# Side chain by side chain: a nanobody against a MIP18 family-like protein

The starting design is a 119-residue nanobody, modelled with all three binding loops (CDRs) against a MIP18 family-like domain-containing protein from the TACK group of archaea.

Target sequence: MSGENDVKEKIIQVLREVYDPEIPVNVYDLGLIYGIDVDQEGNVKIEMTLTAVGCPLAGMIAYRVEEAIKENVPEAKKVDIKIVWDPPWTPERITPEGREILRKVFGYDVVEKWMEHYRK

Starting nanobody: EVQLLESGGGEVQPGGSLRLSCAASGFTFSGISMSWYRQAPGKQREWVSHIPWQGLTNYAESVKGRFTISRDNAKNTLYLQMSSLRAEDTAVYYCARDLGPGPRWADVWGQGTLVTVKP

Folding the sequences together gives this model.
């Protein structure tokens, strides 16, 4: 028994397995996902960004997200990934889980330091 | 305690080669992006090269095709292979714990190793 919310939650779980190549956090907990839309026919539209505008890896990351969803979410019949640059990503979008991962990796609350840079 | 220690600097003739090493300790090296920087006498420190934890290496235009950044995660060591060296490459070279290209995100620096390319 799957509803749109059930499918969306499965997609979120899959996104937590796809990682940013620069920052060792998955794309969901890094705050790169701007929107997930699932309709009744299984059409999935994902809006996402990257940490740097014009990243040459944008196509590769979009492909990895699309493939991960298709492979692991059978209710997702069509998957469309749109890379957007507005609004630009900031560290404020990192989830509490992403922040804790980074704290363990760096040995301190690096996200707080990044936020100081972005507020300037 | 996070520490970075560079080695491998020295004197070399133009056209020569050197390999710099940076020994890292006190953090999960394999999950961290790293960079090399350099500072020539009388100049500002400048970014040289970047290697992410996963993804594409990047280089300053002045060193592309001559320098190669690499890492050995099992040994917690960052490398810079320098070839076709020129007088303008003379500088103190620093490794840095960095999340992206440029000095904006560097949070830990080594003490530096001197590279001198004879005129």

Numbering runs sequentially along each chain, without an antibody scheme. The structures and the effects of each change all come from a prediction model, and none has been confirmed by experiment.

The nanobody grips a target loop running from Tyr19 to Pro24. Its Trp53 lies along that loop, Gln54 hydrogen-bonds to the loop's backbone, and Ser33, His50 and Pro52 gather around target Glu22. Nearby, nanobody Leu56 meets target Leu57.

A second, largely helical target patch stretches from Val105 to Tyr118. It receives the nanobody's Ile32 from CDR1, along with Arg97, Leu99, Trp105 and Asp107 from CDR3. Each variant below is made from, and compared with, the best design so far, called the parent sequence.

## W53Y

Replacing Trp53 in CDR2 with tyrosine makes predicted affinity much lower. The tryptophan packs against target Tyr19, Pro21, Glu22, Ile23 and Pro24 and hydrogen-bonds to the loop's backbone. With tyrosine, the nanobody cannot be placed reliably, which suggests that a smaller aromatic ring cannot cover this stretch.

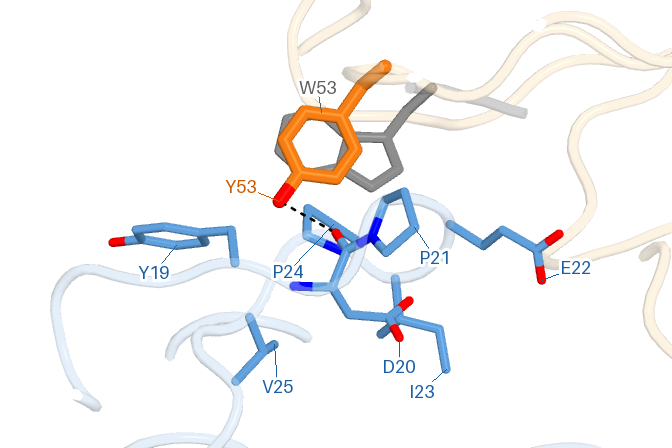
W53Y beside the target loop from Tyr19 to Val25, with the old side chain gray, the new one orange and target residues blue. The close-ups each come from a single predicted structure, whose polar contacts are dashed; the text counts only contacts that most of the models share.

## Q54F

Next door in CDR2, Q54F sharply lowers predicted affinity. Gln54 makes a backbone-to-backbone hydrogen bond with target Pro21, while the variant has no dependable binding pose. Phenylalanine could in principle make the same bond, so that contact does not explain the loss.

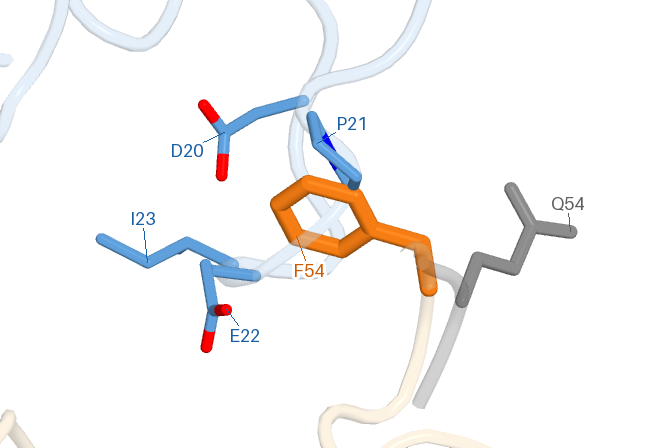
Q54F laid onto the parent's pose, near target Asp20, Pro21, Glu22 and Ile23.

## R97K

Predicted affinity is far lower when lysine replaces Arg97 in CDR3. The arginine rests against target Phe106 and hydrogen-bonds to its backbone, whereas the lysine variant's position is uncertain. Both residues are positive, so arginine's reach and flat guanidinium group probably matter more than charge alone.

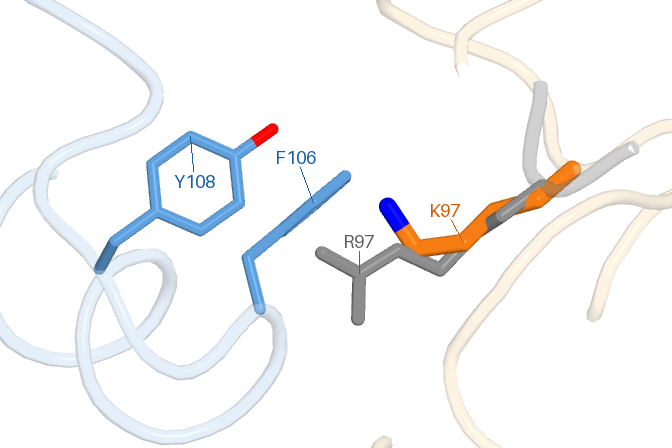
R97K next to target Phe106 and Tyr108.

## W53G

W53G removes the side chain at this CDR2 position, and predicted affinity is much lower. Nothing remains to fill the tryptophan's place along target Tyr19 to Pro24, and no convincing complex emerges. Together with the tyrosine result, this points to the broad indole ring as an anchor.

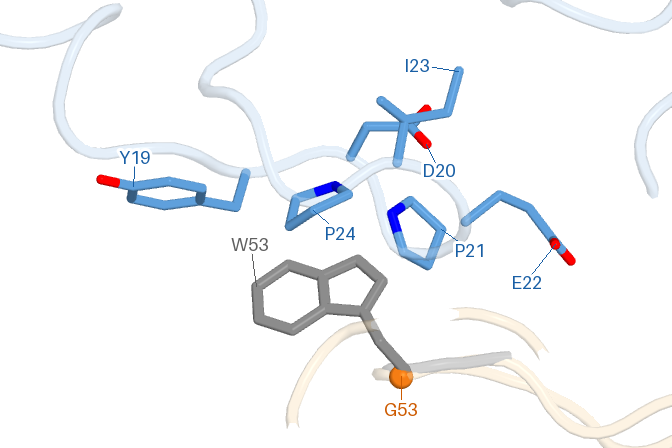
W53G superimposed on the parent's pose, with target Tyr19 through Pro24.

## P52N and R97L

Combining P52N in CDR2 with R97L in CDR3 gives lower predicted affinity. In the parent sequence, Pro52 touches target Glu22 and Arg97 holds target Phe106, so both patches are disturbed at once. The variant's pose is too uncertain to read, and the loss cannot be assigned to either change.

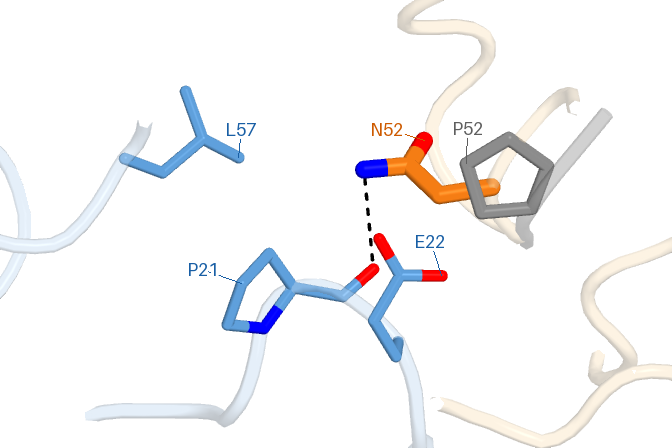
The P52N change among target Pro21, Glu22 and Leu57.

## W105F

Shrinking CDR3's Trp105 to phenylalanine leaves predicted affinity about the same. The tryptophan leans on target Tyr118, the phenylalanine meets target His117 instead, and nanobody Leu99 loses its contact with target Trp114. This part of the helix seems to accept either ring. The parent sequence keeps tryptophan.

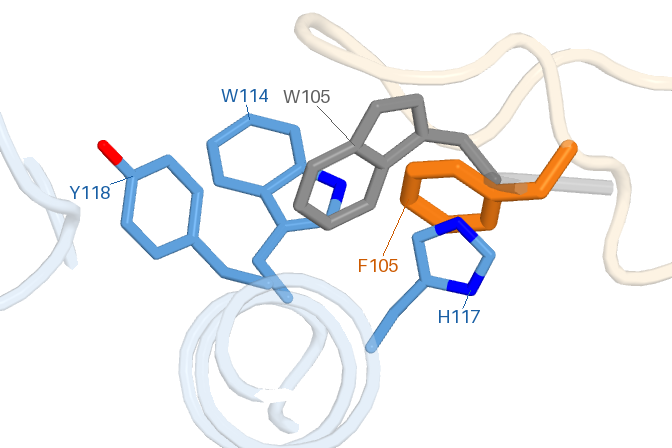
W105F alongside target Trp114, His117 and Tyr118.

## P52S

With serine in place of CDR2's Pro52, predicted affinity is higher. Serine preserves the packing against target Glu22 and adds a hydrogen bond to the backbone of target Pro21. Its neighbors adjust: Leu56 now reaches target Pro21, while Trp53 and Gln54 lose their hydrogen bonds to the backbones of target Ile23 and Pro21, respectively.

Proline cannot donate a hydrogen bond, so a small donor plausibly suits this exposed backbone better. P52S joins the parent sequence.

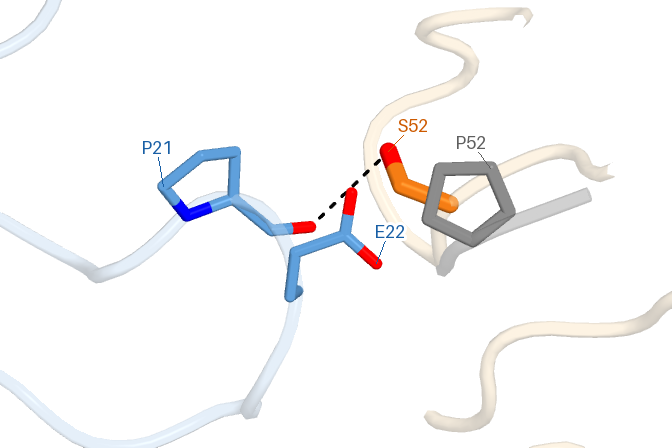
P52S facing target Pro21 and Glu22.

## R97K and D107S

Two CDR3 changes together, R97K and D107S, leave predicted affinity far lower. In the current parent, Arg97 only grazes target Phe106 and Tyr108, and Asp107 hydrogen-bonds to that tyrosine. The variant settles into no trustworthy pose. Since R97K was already costly alone, this says little about D107S.

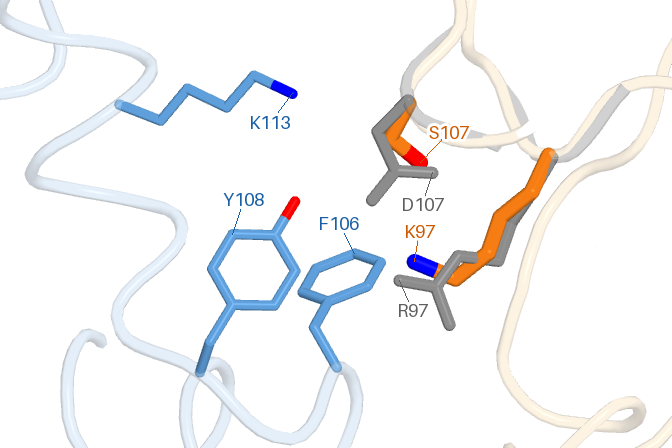
R97K and D107S overlaid on the parent's pose, near target Phe106, Tyr108 and Lys113.

## R97L

On its own, R97L in CDR3 lowers predicted affinity. Arginine's light touch on target Phe106 and Tyr108 gives way to a leucine with no consistent target contact, although nanobody Thr28 picks up target Val105. Arg97 may help shape CDR3 as well as touch the target. The contacts do not explain why leucine costs less here than lysine did in the starting design.

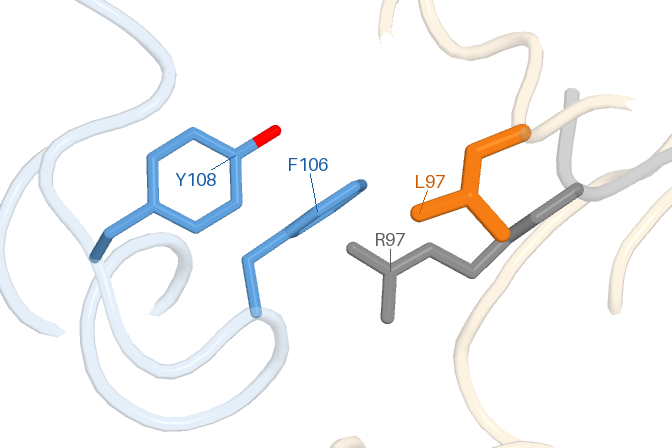
R97L with target Phe106 and Tyr108.

## L99W

Enlarging Leu99 in CDR3 to tryptophan results in lower predicted affinity. Leucine packs against target Phe106. Tryptophan keeps that contact, spreads onto target Val110, Lys113, Trp114 and His117, and hydrogen-bonds through its backbone to Trp114. The cause of the loss is not evident, though fitting the large ring may strain the loop. Touching more of the target does not guarantee a better fit.

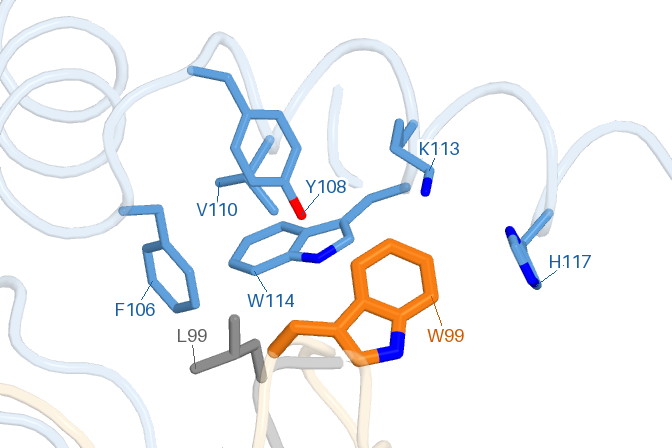
L99W amid target Phe106, Val110, Lys113, Trp114 and His117.

## I32L

In CDR1, I32L brings a steep drop in predicted affinity. Isoleucine sits against target Val105 and Phe106, and the leucine variant cannot be positioned with confidence. The two side chains have the same size and similar hydrophobicity but branch at different carbons, so shape is the likely issue.

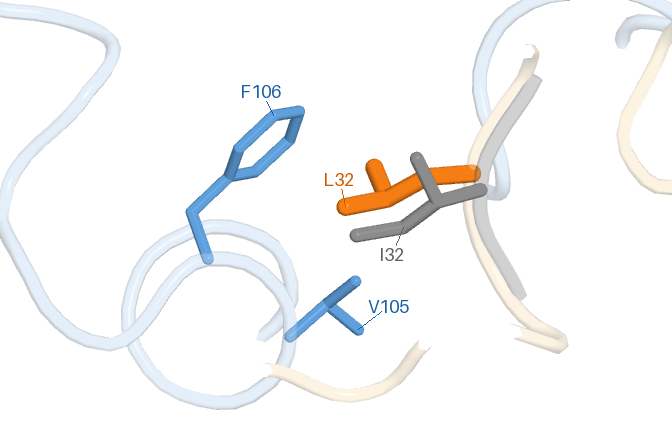
I32L beside target Val105 and Phe106.

## G100P and G102F

Replacing two CDR3 glycines, through G100P and G102F, makes predicted affinity much higher. Gly100 has no stable target contact, and Gly102 merely brushes target Thr51 and Ala52. Pro100 now packs against target Glu22 and Ile23, with a hydrogen bond from its backbone to target Trp114, while Phe102 lies against target Trp114, His117 and Tyr118.

Elsewhere, nanobody Ser33 gains a hydrogen bond to target Glu22, Leu99 reaches target Lys113, and Pro101 meets target Ile23. A reasonable reading is that a stiffer, more hydrophobic CDR3 bridges the two patches. Neither change is tested alone, so the credit belongs to the pair, and both carry forward.

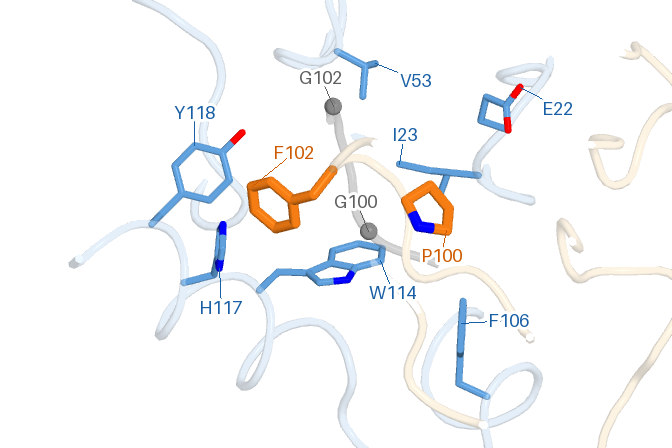
G100P and G102F with target Glu22, Ile23, Trp114, His117 and Tyr118.

## P103S

Predicted affinity is essentially unchanged by P103S in CDR3. Neither proline nor serine makes lasting contact with the target, which probably accounts for the tolerance. Pro103 stays in the parent sequence.

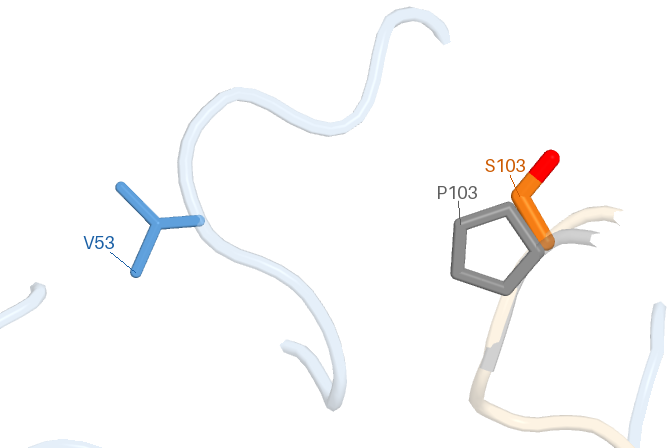
P103S shown with target Val53.

## Q54F with Ser52, Pro100 and Phe102

On the updated parent sequence, Q54F again gives much lower predicted affinity. Here CDR2's Gln54 packs against target Pro21 and hydrogen-bonds to target Arg64. Phenylalanine retains only the packing, suggesting that the arginine is better served by a polar partner.

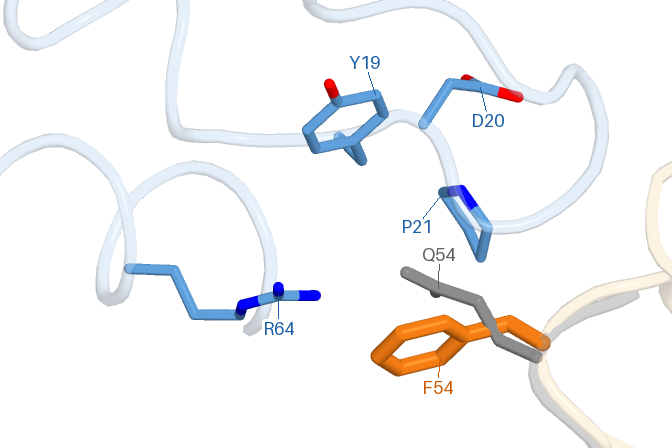
Q54F near target Tyr19, Asp20, Pro21 and Arg64.

## P100Y

Swapping CDR3's Pro100 for tyrosine keeps predicted affinity roughly level. Tyrosine still packs against target Glu22 and Ile23. The backbone hydrogen bond to target Trp114 disappears, while nanobody Trp53 gains packing against target Pro21. Neither that bond nor proline's rigidity appears essential when another side chain covers the same spot. The parent retains Pro100.

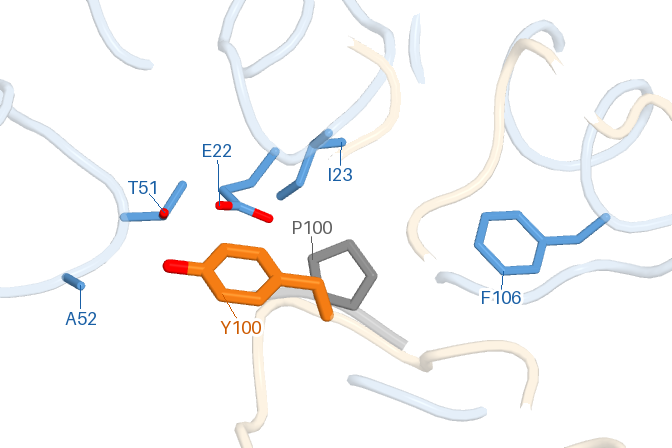
P100Y among target Glu22, Ile23, Thr51, Ala52 and Phe106.

## G31L

Putting leucine at Gly31 in CDR1 raises predicted affinity. Glycine scarcely reaches target Pro24 and Val105, whereas leucine packs against both. One belongs to the target's loop and the other to its helical patch, so the leucine probably fills a hydrophobic gap between them. G31L becomes part of the parent sequence.

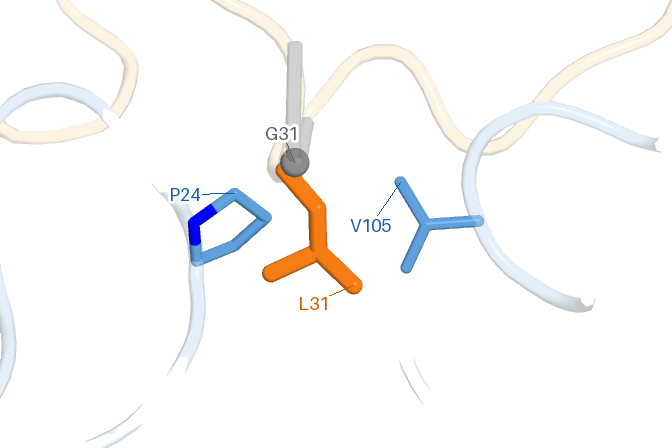
G31L with target Pro24 and Val105.

## S52H

Predicted affinity falls a long way when histidine replaces Ser52 in CDR2. Both residues hydrogen-bond to the backbone of target Pro21, but in the variant, nanobody Ser33 and His50 lose their hydrogen bonds to target Glu22. New contacts from nanobody Phe27 to target Phe106 and from nanobody Thr28 to target Val105 do not make up the difference. The bulkier ring likely shifts the nanobody enough to break the network around Glu22.

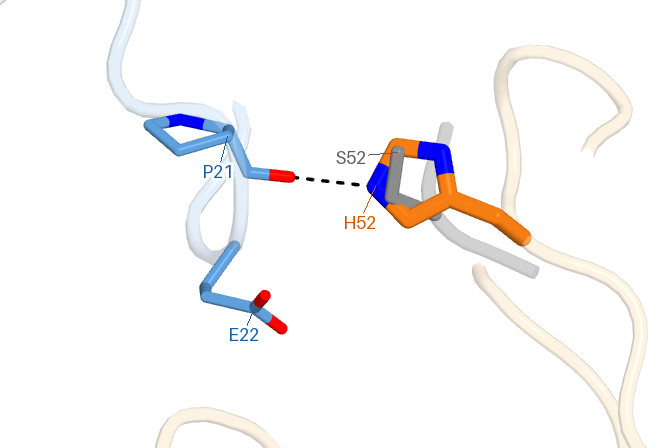
S52H next to target Pro21 and Glu22.

## Q54F with Leu31

With Leu31 now in the parent sequence, Q54F lowers predicted affinity, though less severely than before. The phenylalanine packs against both target Pro21 and Arg64, but glutamine's hydrogen bond to the arginine is gone. Resting a ring against Arg64 may offer partial compensation.

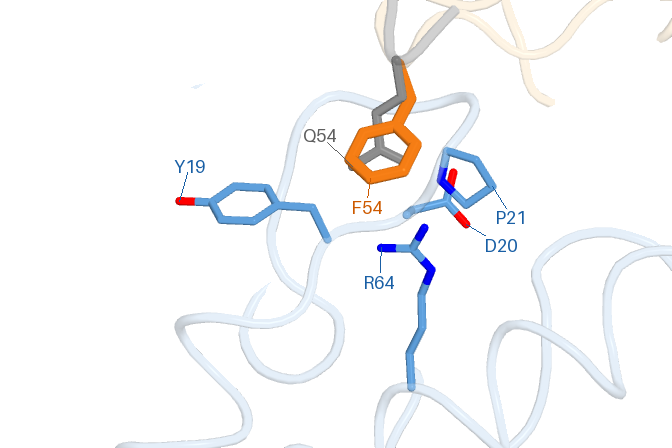
Q54F with target Arg64 and the loop residues Tyr19 to Pro21.

## Q54E

Glutamate at the same CDR2 position, Q54E, leaves predicted affinity about where it was. Packing against target Pro21 persists, and the hydrogen bond to target Arg64 becomes a salt bridge. The added attraction may be offset by the cost of stripping water from a charged group. Gln54 remains.

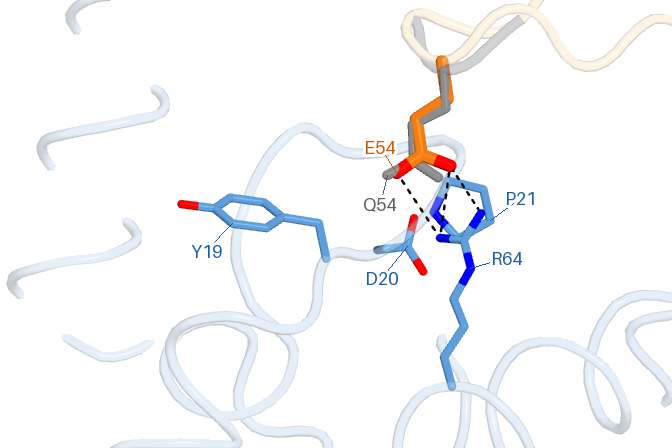
Q54E beside target Tyr19, Asp20, Pro21 and Arg64.

## The design with G31L, P52S, G100P and G102F

The best design in the series carries G31L, P52S, G100P and G102F. Its predicted affinity is much higher than that of the starting nanobody, and its interface is modelled with confidence.

Final sequence: EVQLLESGGGEVQPGGSLRLSCAASGFTFSLISMSWYRQAPGKQREWVSHISWQGLTNYAESVKGRFTISRDNAKNTLYLQMSSLRAEDTAVYYCARDLPPFPRWADVWGQGTLVTVKP

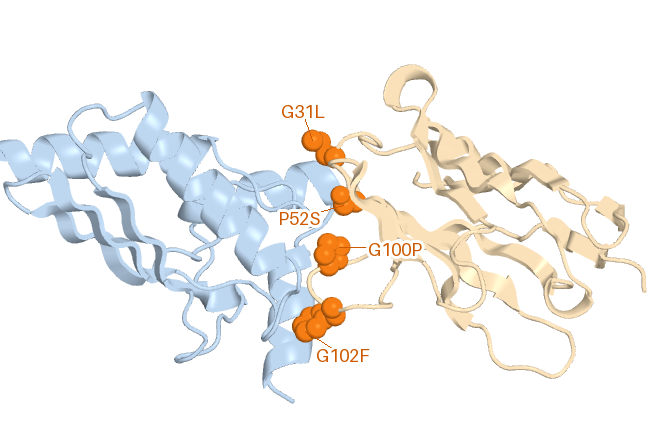
The whole final complex, with the target pale blue, the nanobody pale orange and the side chains that differ from the start as orange spheres.

## What this target wants from a binder

The predictions favor a binder that holds the target's Tyr19 to Pro24 loop and its helical patch together. Along the loop, they favor tryptophan at nanobody position 53 and a small hydrogen-bond donor at 52, leaving Ser33 and His50 free to engage target Glu22. Position 54 does best with a polar partner for target Arg64, with glutamine and glutamate about equal.

Toward the helices, the preference is mostly for hydrophobic side chains of a particular shape. Nanobody Leu31 spans target Pro24 and Val105, Ile32 fits against target Val105 and Phe106, and Arg97 and Leu99 also meet that phenylalanine. In CDR3, Pro100 with Phe102 is strongly favored over two glycines, linking target Glu22 and Ile23 to the aromatic surface of Trp114, His117 and Tyr118. There is some freedom nearby, since the nanobody tolerates tyrosine at 100, serine at 103 and, in the starting design, phenylalanine at 105.

The predictions argue against shrinking the nanobody's Trp53, placing histidine at 52 or phenylalanine at 54, enlarging Leu99 to tryptophan, and trading Arg97 for leucine. Even the conservative-looking I32L and R97K are best avoided, as both carry a large cost in predicted affinity.